# Side-chain changes in a minibinder for a Nocardia resolvase/invertase-type recombinase

The target is a resolvase/invertase-type recombinase catalytic domain-containing protein from Nocardia.

Target sequence: MTTQPAALGYVRHDISGAQQTWDETQIRSLAKRLGYELIENVVFGADTADRLGQLRDIVRRHDAEALITPTLEHLDGAAEPLVEVCDVITVRPENTYARWAFPQIQADG

Starting minibinder: ESYRRYRFYTEDREDVAELLEAYAEAVAEENGLDYAEPDLYDEGDEDEFIFDSDNIDVDEVVEMIRELGYDLEVEEIR

The two are predicted to dock like this:
Amino acid sequence: MTTQPAALGYVRHDISGAQQTWDETQIRSLAKRLGYELIENVVFGADTADRLGQLRDIVRRHDAEALITPTLEHLDGAAEPLVEVCDVITVRPENTYARWAFPQIQADG
Amino acid sequence: ESYRRYRFYTEDREDVAELLEAYAEAVAEENGLDYAEPDLYDEGDEDEFIFDSDNIDVDEVVEMIRELGYDLEVEEIR
């Protein structure tokens, strides 16, 4: 029996607006097709403090291998800050931004 | 009245119906309308459901659902 890797869904409700349920449903469907166990959908807004820092913490806490989001706009246009900790997968269009093999930060502290 | 009626066939009836409902809700919210829910019932065939709509491009949403990896057939009925 193969253990499924964990993924997180991520949505900005201020970007999705009326499409939030549609976006979350697409995330769940894509996670299922790609073989992930979707742990939860994280929902932030424009006024959420330190969105990137919180996302990185949540990814690490759940040992998630991927974060799935409708478009890069939900990540303020950039996958790069998150690919240090997980793969980033968009739904529209479907793209995967692979996790870096060698993180650029000092790990020994 | 002006609603178009569609029959959907799929082995993933609940997943496909959920996607269609989520899309219909989003379209209705954007336009300030009531949304249509797929009619799931057990009469005769577990792999089908009925969806009535007057404001959804059914061909477009079907393409999106197929791109997510679902097999389905759709026919307009009257």
């Amino acid at each position: 029996m193969t253990t499924q890797p964990a993924a997180l869904g991520y949505v900005r409700h201020d970007i999705s607006g009326a499409q939030q349920t549609w976006d979350e449903t697409q995330i769940r469907s894509l996670a299922k097709r790609l073989g992930y166990e979707l742990i939860e959908n994280v929902v932030f807004g424009a006024d959420t403090a330190d969105r990137l820092g919180q996302l990185r913490d949540i990814v690490r806490r759940h040992d998630a291998e991927a974060l799935i989001t409708p478009t890069l706009e939900h990540l303020d246009g950039a996958a790069e800050p998150l690919v240090e900790v997980c793969d980033v997968i968009t739904v529209r269009p479907e793209n995967t931004y692979a996790r870096w093999a060698f993180p650029q930060i000092q790990a020994d502290g | 009245e002006s609603y178009r009626r569609y029959r959907f066939y799929t082995e993933d009836r609940e997943d496909v119906a959920e996607l269609l409902e989520a899309y219909a809700e989003a379209v209705a919210e954007e336009n300030g309308l009531d949304y249509a829910e797929p009619d799931l019932y057990d009469e005769g065939d577990e792999d089908e459901f009925i969806f009535d709509s007057d404001n959804i491009d059914v061909d477009e949403v079907v393409e999106m659902i197929r791109e997510l990896g679902y097999d389905l057939e759709v026919e307009e009925i009257r």

All structures and binding outcomes here are computed, and experiments might show something different.

## 1. A26→N and E67→Q

The binder with A26→N and E67→Q should bind the target less avidly than its parent, the best design so far, which here is the starting sequence. A26, in the binder's first helix, rests against target Q19, while E67, in the second, only grazes target R33. The candidate has no reliable bound structure. Asparagine may be too large for the alanine's place, though the lost charge could also matter. Neither change is kept.

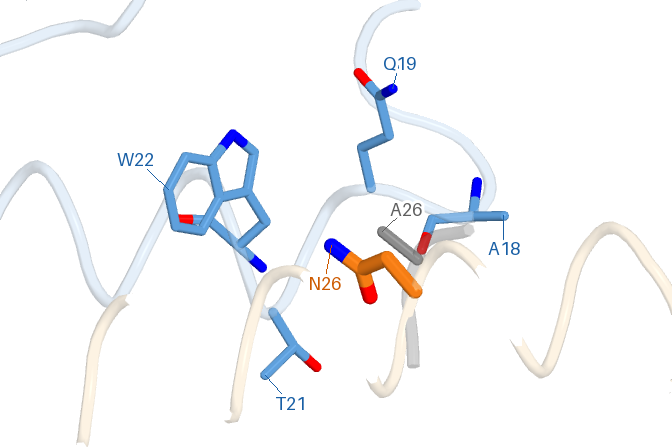
Binder A26→N near target A18, Q19, T21 and W22, with the old side chain gray, the new one orange and target residues blue. Dashes in these pictures mark polar contacts in a single prediction; the description keeps to bonds found in a majority of the models.

## 2. E30→L and Y70→L

The candidate with E30→L and Y70→L is predicted to be a far worse binder than the parent. First-helix E30 hydrogen-bonds to target Q19, and loop residue Y70 lies against target S29. Leucine can neither make that bond nor reproduce the flat ring, so either change could explain why the binder can no longer be placed with confidence. Both are dropped.

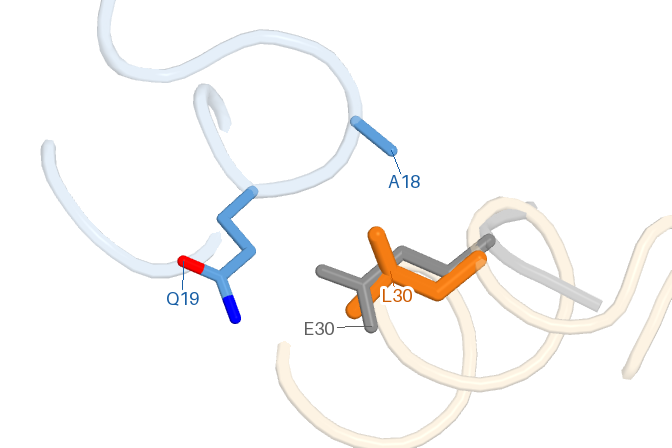
Binder E30→L beside target A18 and Q19.

## 3. E29→D and Y70→L

Following E29→D and Y70→L, predicted binding is greatly reduced. In the parent, first-helix E29 leans on target A18; aspartate keeps the charge but has less reach. The complex is again uncertain, and the parent stands. Two poor candidates now share Y70→L, which casts suspicion on losing the tyrosine without isolating its effect.

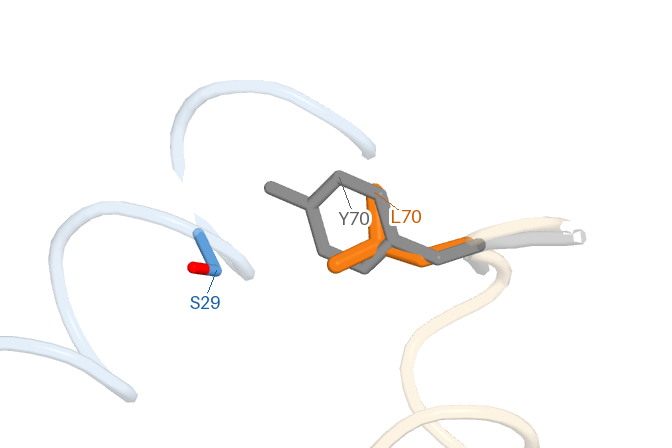
Binder Y70→L beside target S29, with the candidate overlaid on the parent's pose.

## 4. Y23→M and E25→Q

Together, Y23→M and E25→Q make modelled binding much weaker. Both lie in the first helix, where Y23 packs against target W22 and E25 just brushes target T21. No dependable binding arrangement emerges. Flexible methionine may be a poor substitute for an aromatic ring against tryptophan, although E25→Q cannot be cleared. Neither is retained.

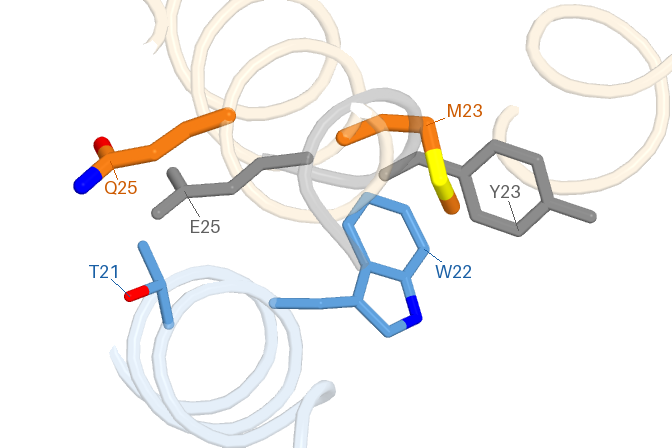
Binder Y23→M and E25→Q with target T21 and W22.

## 5. Y23→I and Y70→K

With Y23→I and Y70→K, the binder should hold the target far less avidly than the parent does. Branched isoleucine replaces the ring against target W22, and charged lysine replaces the ring against target S29. Removing both broad surfaces plausibly explains the lack of a trustworthy complex, and the parent keeps its tyrosines.

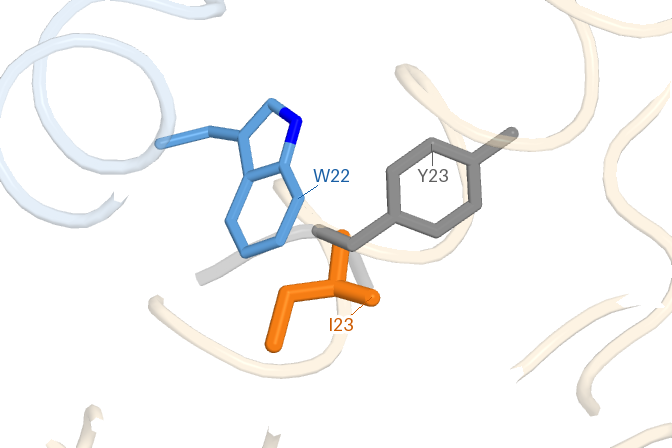
Binder Y23→I next to target W22.

## 6. A26→S and N31→L

The candidate with A26→S and N31→L is a better predicted binder than the parent. Where A26 simply touched target Q19, serine hydrogen-bonds to the target backbone at A18 and W22. Its hydroxyl adds polar bonding with little bulk, which may be why it fits where the larger asparagine seemed not to. First-helix position 31 has no lasting target contact before or after, though leucine could stabilize the helix. The pair shares the credit, and this candidate becomes the parent.

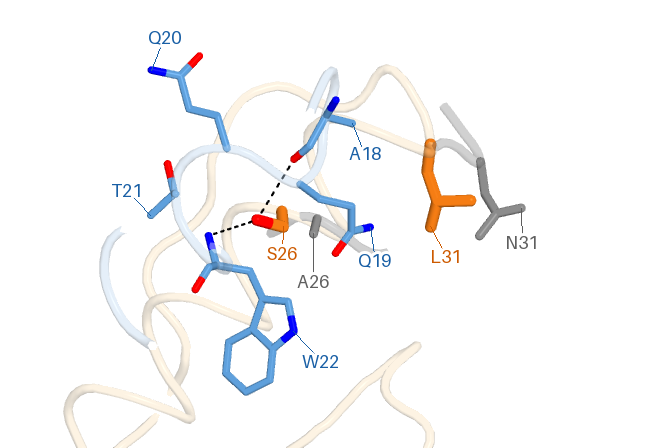
Binder A26→S and N31→L with target A18, Q19, Q20, T21 and W22.

## 7. L19→R and Y70→E

After L19→R and Y70→E, computed binding falls sharply. In the current parent, first-helix L19 nestles against target W22, T25, Q26 and S29, and Y70 hydrogen-bonds to target S29. Arginine brings a charge into that closely packed patch, probably at a high cost in shed water, while glutamate removes the ring at position 70. The binding geometry becomes uncertain, and both changes are discarded.

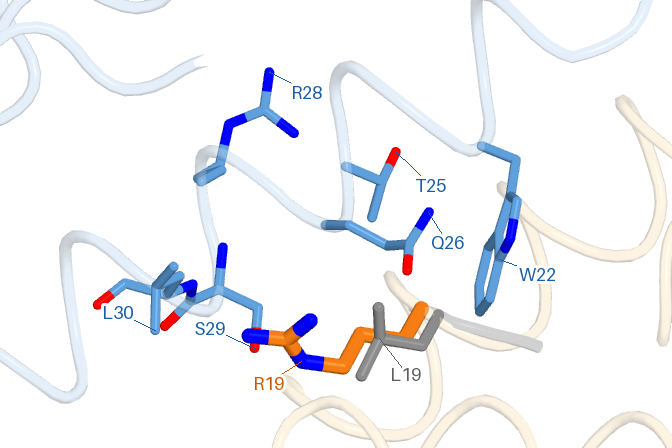
Binder L19→R, overlaid on the parent's pose, with target W22, T25, Q26, R28, S29 and L30.

## 8. E63→R and M64→Q

E63→R and M64→Q leave predicted binding about the same. In the second helix, position 63 stays out of steady contact with the target. Glutamine at 64 preserves methionine's packing on target W22 and adds a hydrogen bond to it, but binder E18 loses its packing on target T25. The gain and loss may offset each other. The parent is unchanged.

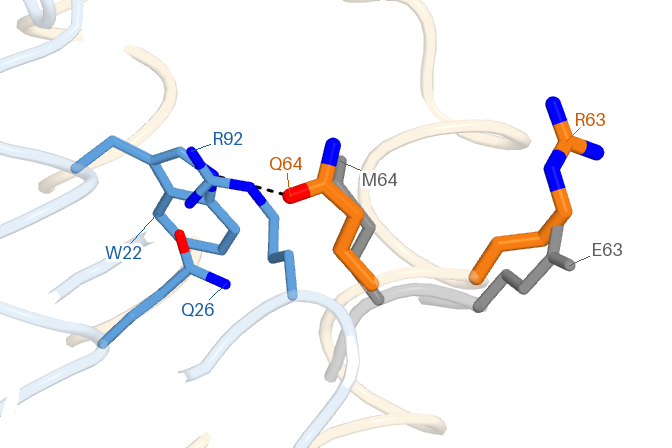
Binder M64→Q and E63→R with target W22, Q26 and R92.

## 9. D15→M and E18→A

The binder carrying D15→M and E18→A is expected to bind much less avidly than the parent. These first-helix acids meet two positive charges on the target: D15 pairs with K32, and E18 pairs with R28 while resting on T25. Neither replacement can form a salt bridge, and no convincing complex is found. Charge pairing probably helps position the helix, though the two bridges are not tested separately. Both acids stay.

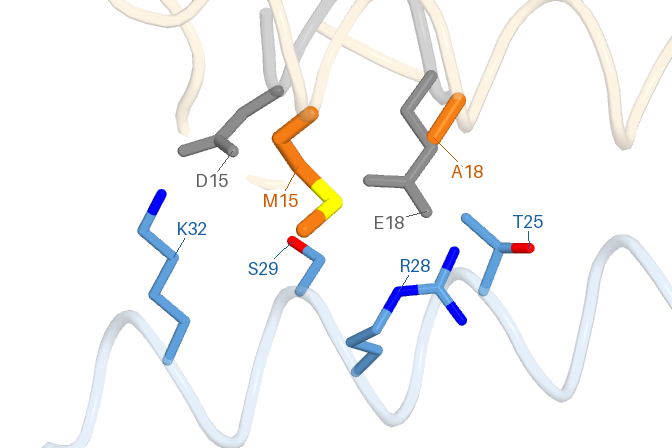
Binder D15→M and E18→A with target T25, R28, S29 and K32.

## 10. Y23→K and L68→R

In the prediction, the Y23→K and L68→R candidate is a far poorer binder than the parent. Lysine removes the aromatic partner of target W22. Second-helix L68 packs against target Q26, and its backbone hydrogen-bonds to target R33, so arginine here would bring like charges close together. Either effect could account for the unresolved binding mode, and neither change survives.

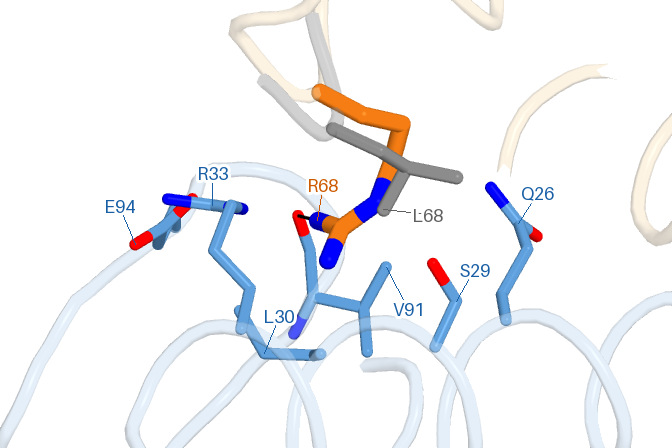
Binder L68→R with target Q26, S29, L30, R33, V91 and E94.

## 11. V61→A and M64→Q

Following V61→A and M64→Q, modelled binding is enhanced. Second-helix position 61 touches target W22 only lightly with either side chain. Q64 keeps methionine's contact with target W22, reaches target R92 and hydrogen-bonds to target Q26, so its amide appears to suit this partly polar surface. Since M64→Q brought no gain alongside E63→R, its companion seems to matter; the smaller alanine may give it room to settle differently. Both changes pass into the new parent.

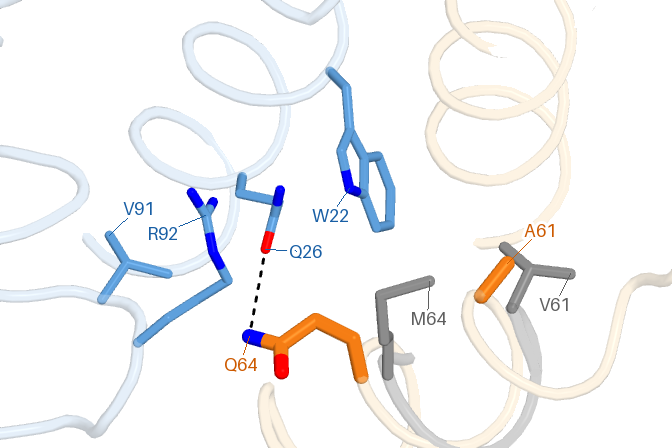
Binder M64→Q and V61→A with target W22, Q26, V91 and R92.

## 12. L40→I and D52→E

L40→I and D52→E make predicted binding stronger. These conservative changes sit in the binder's second and third strands, and neither position contacts the target steadily before or after. The contacts do not explain the gain, although isoleucine's preference for strands might support the fold. This candidate becomes the parent.

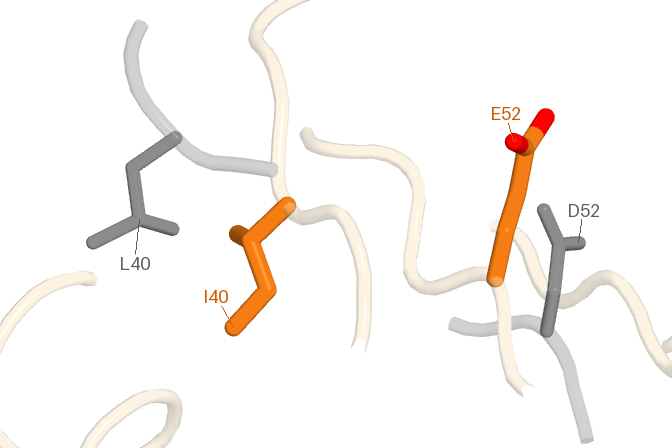
Binder L40→I and D52→E, with no target residue near enough to be drawn.

## 13. A22→G and E29→T

The binder with A22→G and E29→T should bind far less avidly than the parent. The methyl group of first-helix A22 fits against target T21, W22 and T25, which glycine scarcely reaches. T29 retains the contact with target A18. Elsewhere, binder E18 and L19 lose packing on target T25 and Q26, respectively, and binder Q64 switches its hydrogen bond from target Q26 to W22. The interface appears to loosen, and the changes are set aside.

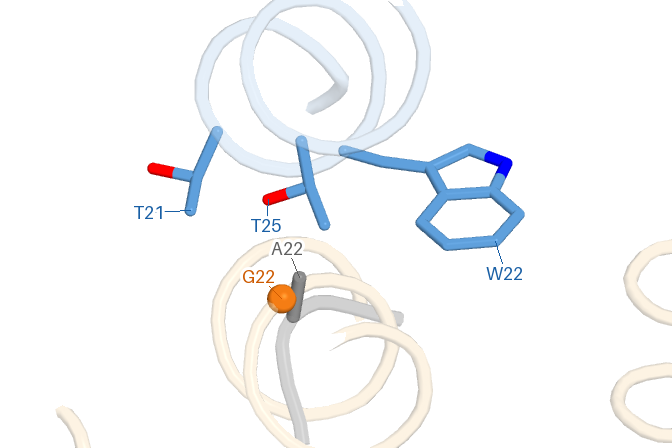
Binder A22→G with target T21, W22 and T25.

## 14. E21→R and A22→G

The E21→R and A22→G candidate is computed to be a much worse binder than the parent. First-helix position 21 makes no persistent target contact with either charge, and glycine again gives up the alanine's close fit. Binder Q64 gains a hydrogen bond to target W22 and binder L68 packs against that ring, but binder E18 and L19 both slip from target T25, and L19 also leaves target Q26. The new contacts apparently cannot compensate, so the parent remains.

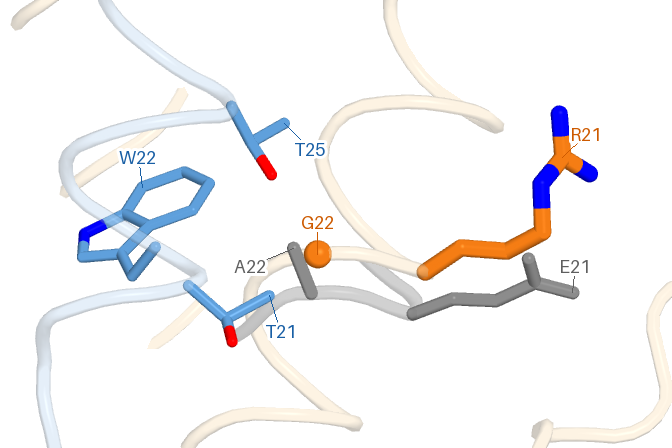
Binder A22→G and E21→R with target T21, W22 and T25.

## 15. L68→E and G69→S

With L68→E and G69→S, expected binding is severely reduced. Glutamate replaces the leucine packed on target Q26, and serine replaces a loop glycine that skims target R33. The complex cannot be modelled reliably. Candidates with either charge at 68 have now fared badly, suggesting a need for nonpolar packing, though serine could also strain the turn after the second helix. Both changes are rejected.

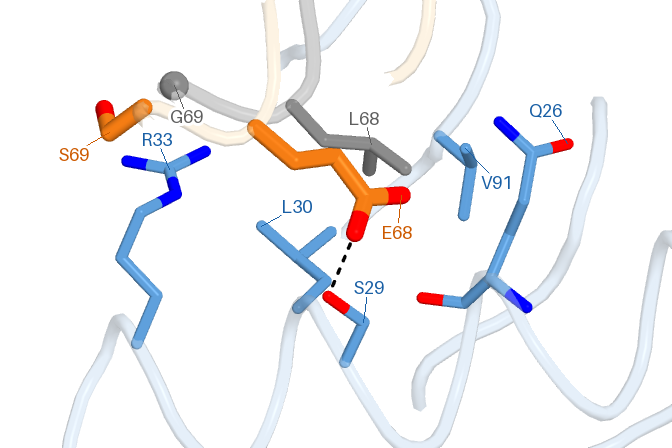
Binder L68→E and G69→S with target Q26, S29, L30, R33 and V91.

## 16. A22→G and D71→E

A22→G and D71→E make computed binding far weaker. Loop position 71 has no stable target contact in either form, while G22 hardly meets target T21, W22 and T25. Binder S26 gains packing on target T21 and W22, and binder E29 trades its contact with target A18 for a hydrogen bond to T21. Binder E18 and L19, however, lose target T25. The same poor outcome with three different companions points to glycine, which probably leaves a gap and destabilizes the helix. The parent is retained.

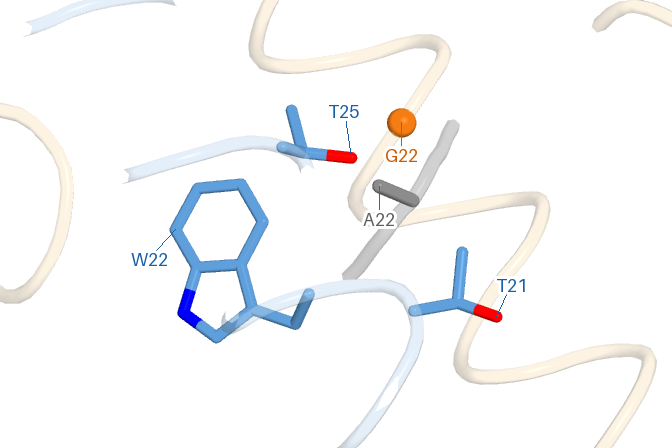
Binder A22→G against target T21, W22 and T25.

## What the predictions favor

The best design is candidate 12, which combines A26→S, N31→L, L40→I, D52→E, V61→A and M64→Q. It has a confidently modelled interface and is predicted to bind far better than the starting design.

Final sequence: ESYRRYRFYTEDREDVAELLEAYAESVAEELGLDYAEPDIYDEGDEDEFIFESDNIDVDEAVEQIRELGYDLEVEEIR

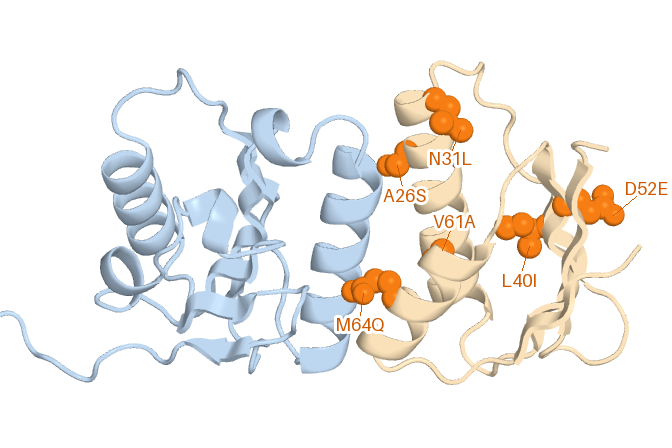
The final complex, with the target pale blue, the binder pale orange and side chains that differ from the start as orange spheres.

The predictions favor close packing around target W22 and T25, supplied by the binder's first helix: leucine at 19, alanine at 22 and an aromatic ring at 23. Polar contacts flank this patch. On one side, acids at binder positions 15 and 18 pair with target K32 and R28. On the other, a small hydrogen-bonding serine at 26 meets the target backbone, with binder E29 and E30 resting on target A18.

From the second helix and following loop, the favored arrangement has glutamine at 64, accompanied by alanine at 61, contacting target W22, Q26 and R92. Leucine at 68 packs on target Q26, and tyrosine at 70 hydrogen-bonds to target S29.

The predictions argue against glycine at binder position 22, asparagine at 26, charges at 19 or 68, removal of both salt bridges, and loss of either tyrosine at 23 or 70. Because every candidate carries two changes, these preferences are inferences, best supported at positions 22, 23 and 70, where poor outcomes recur with different companions.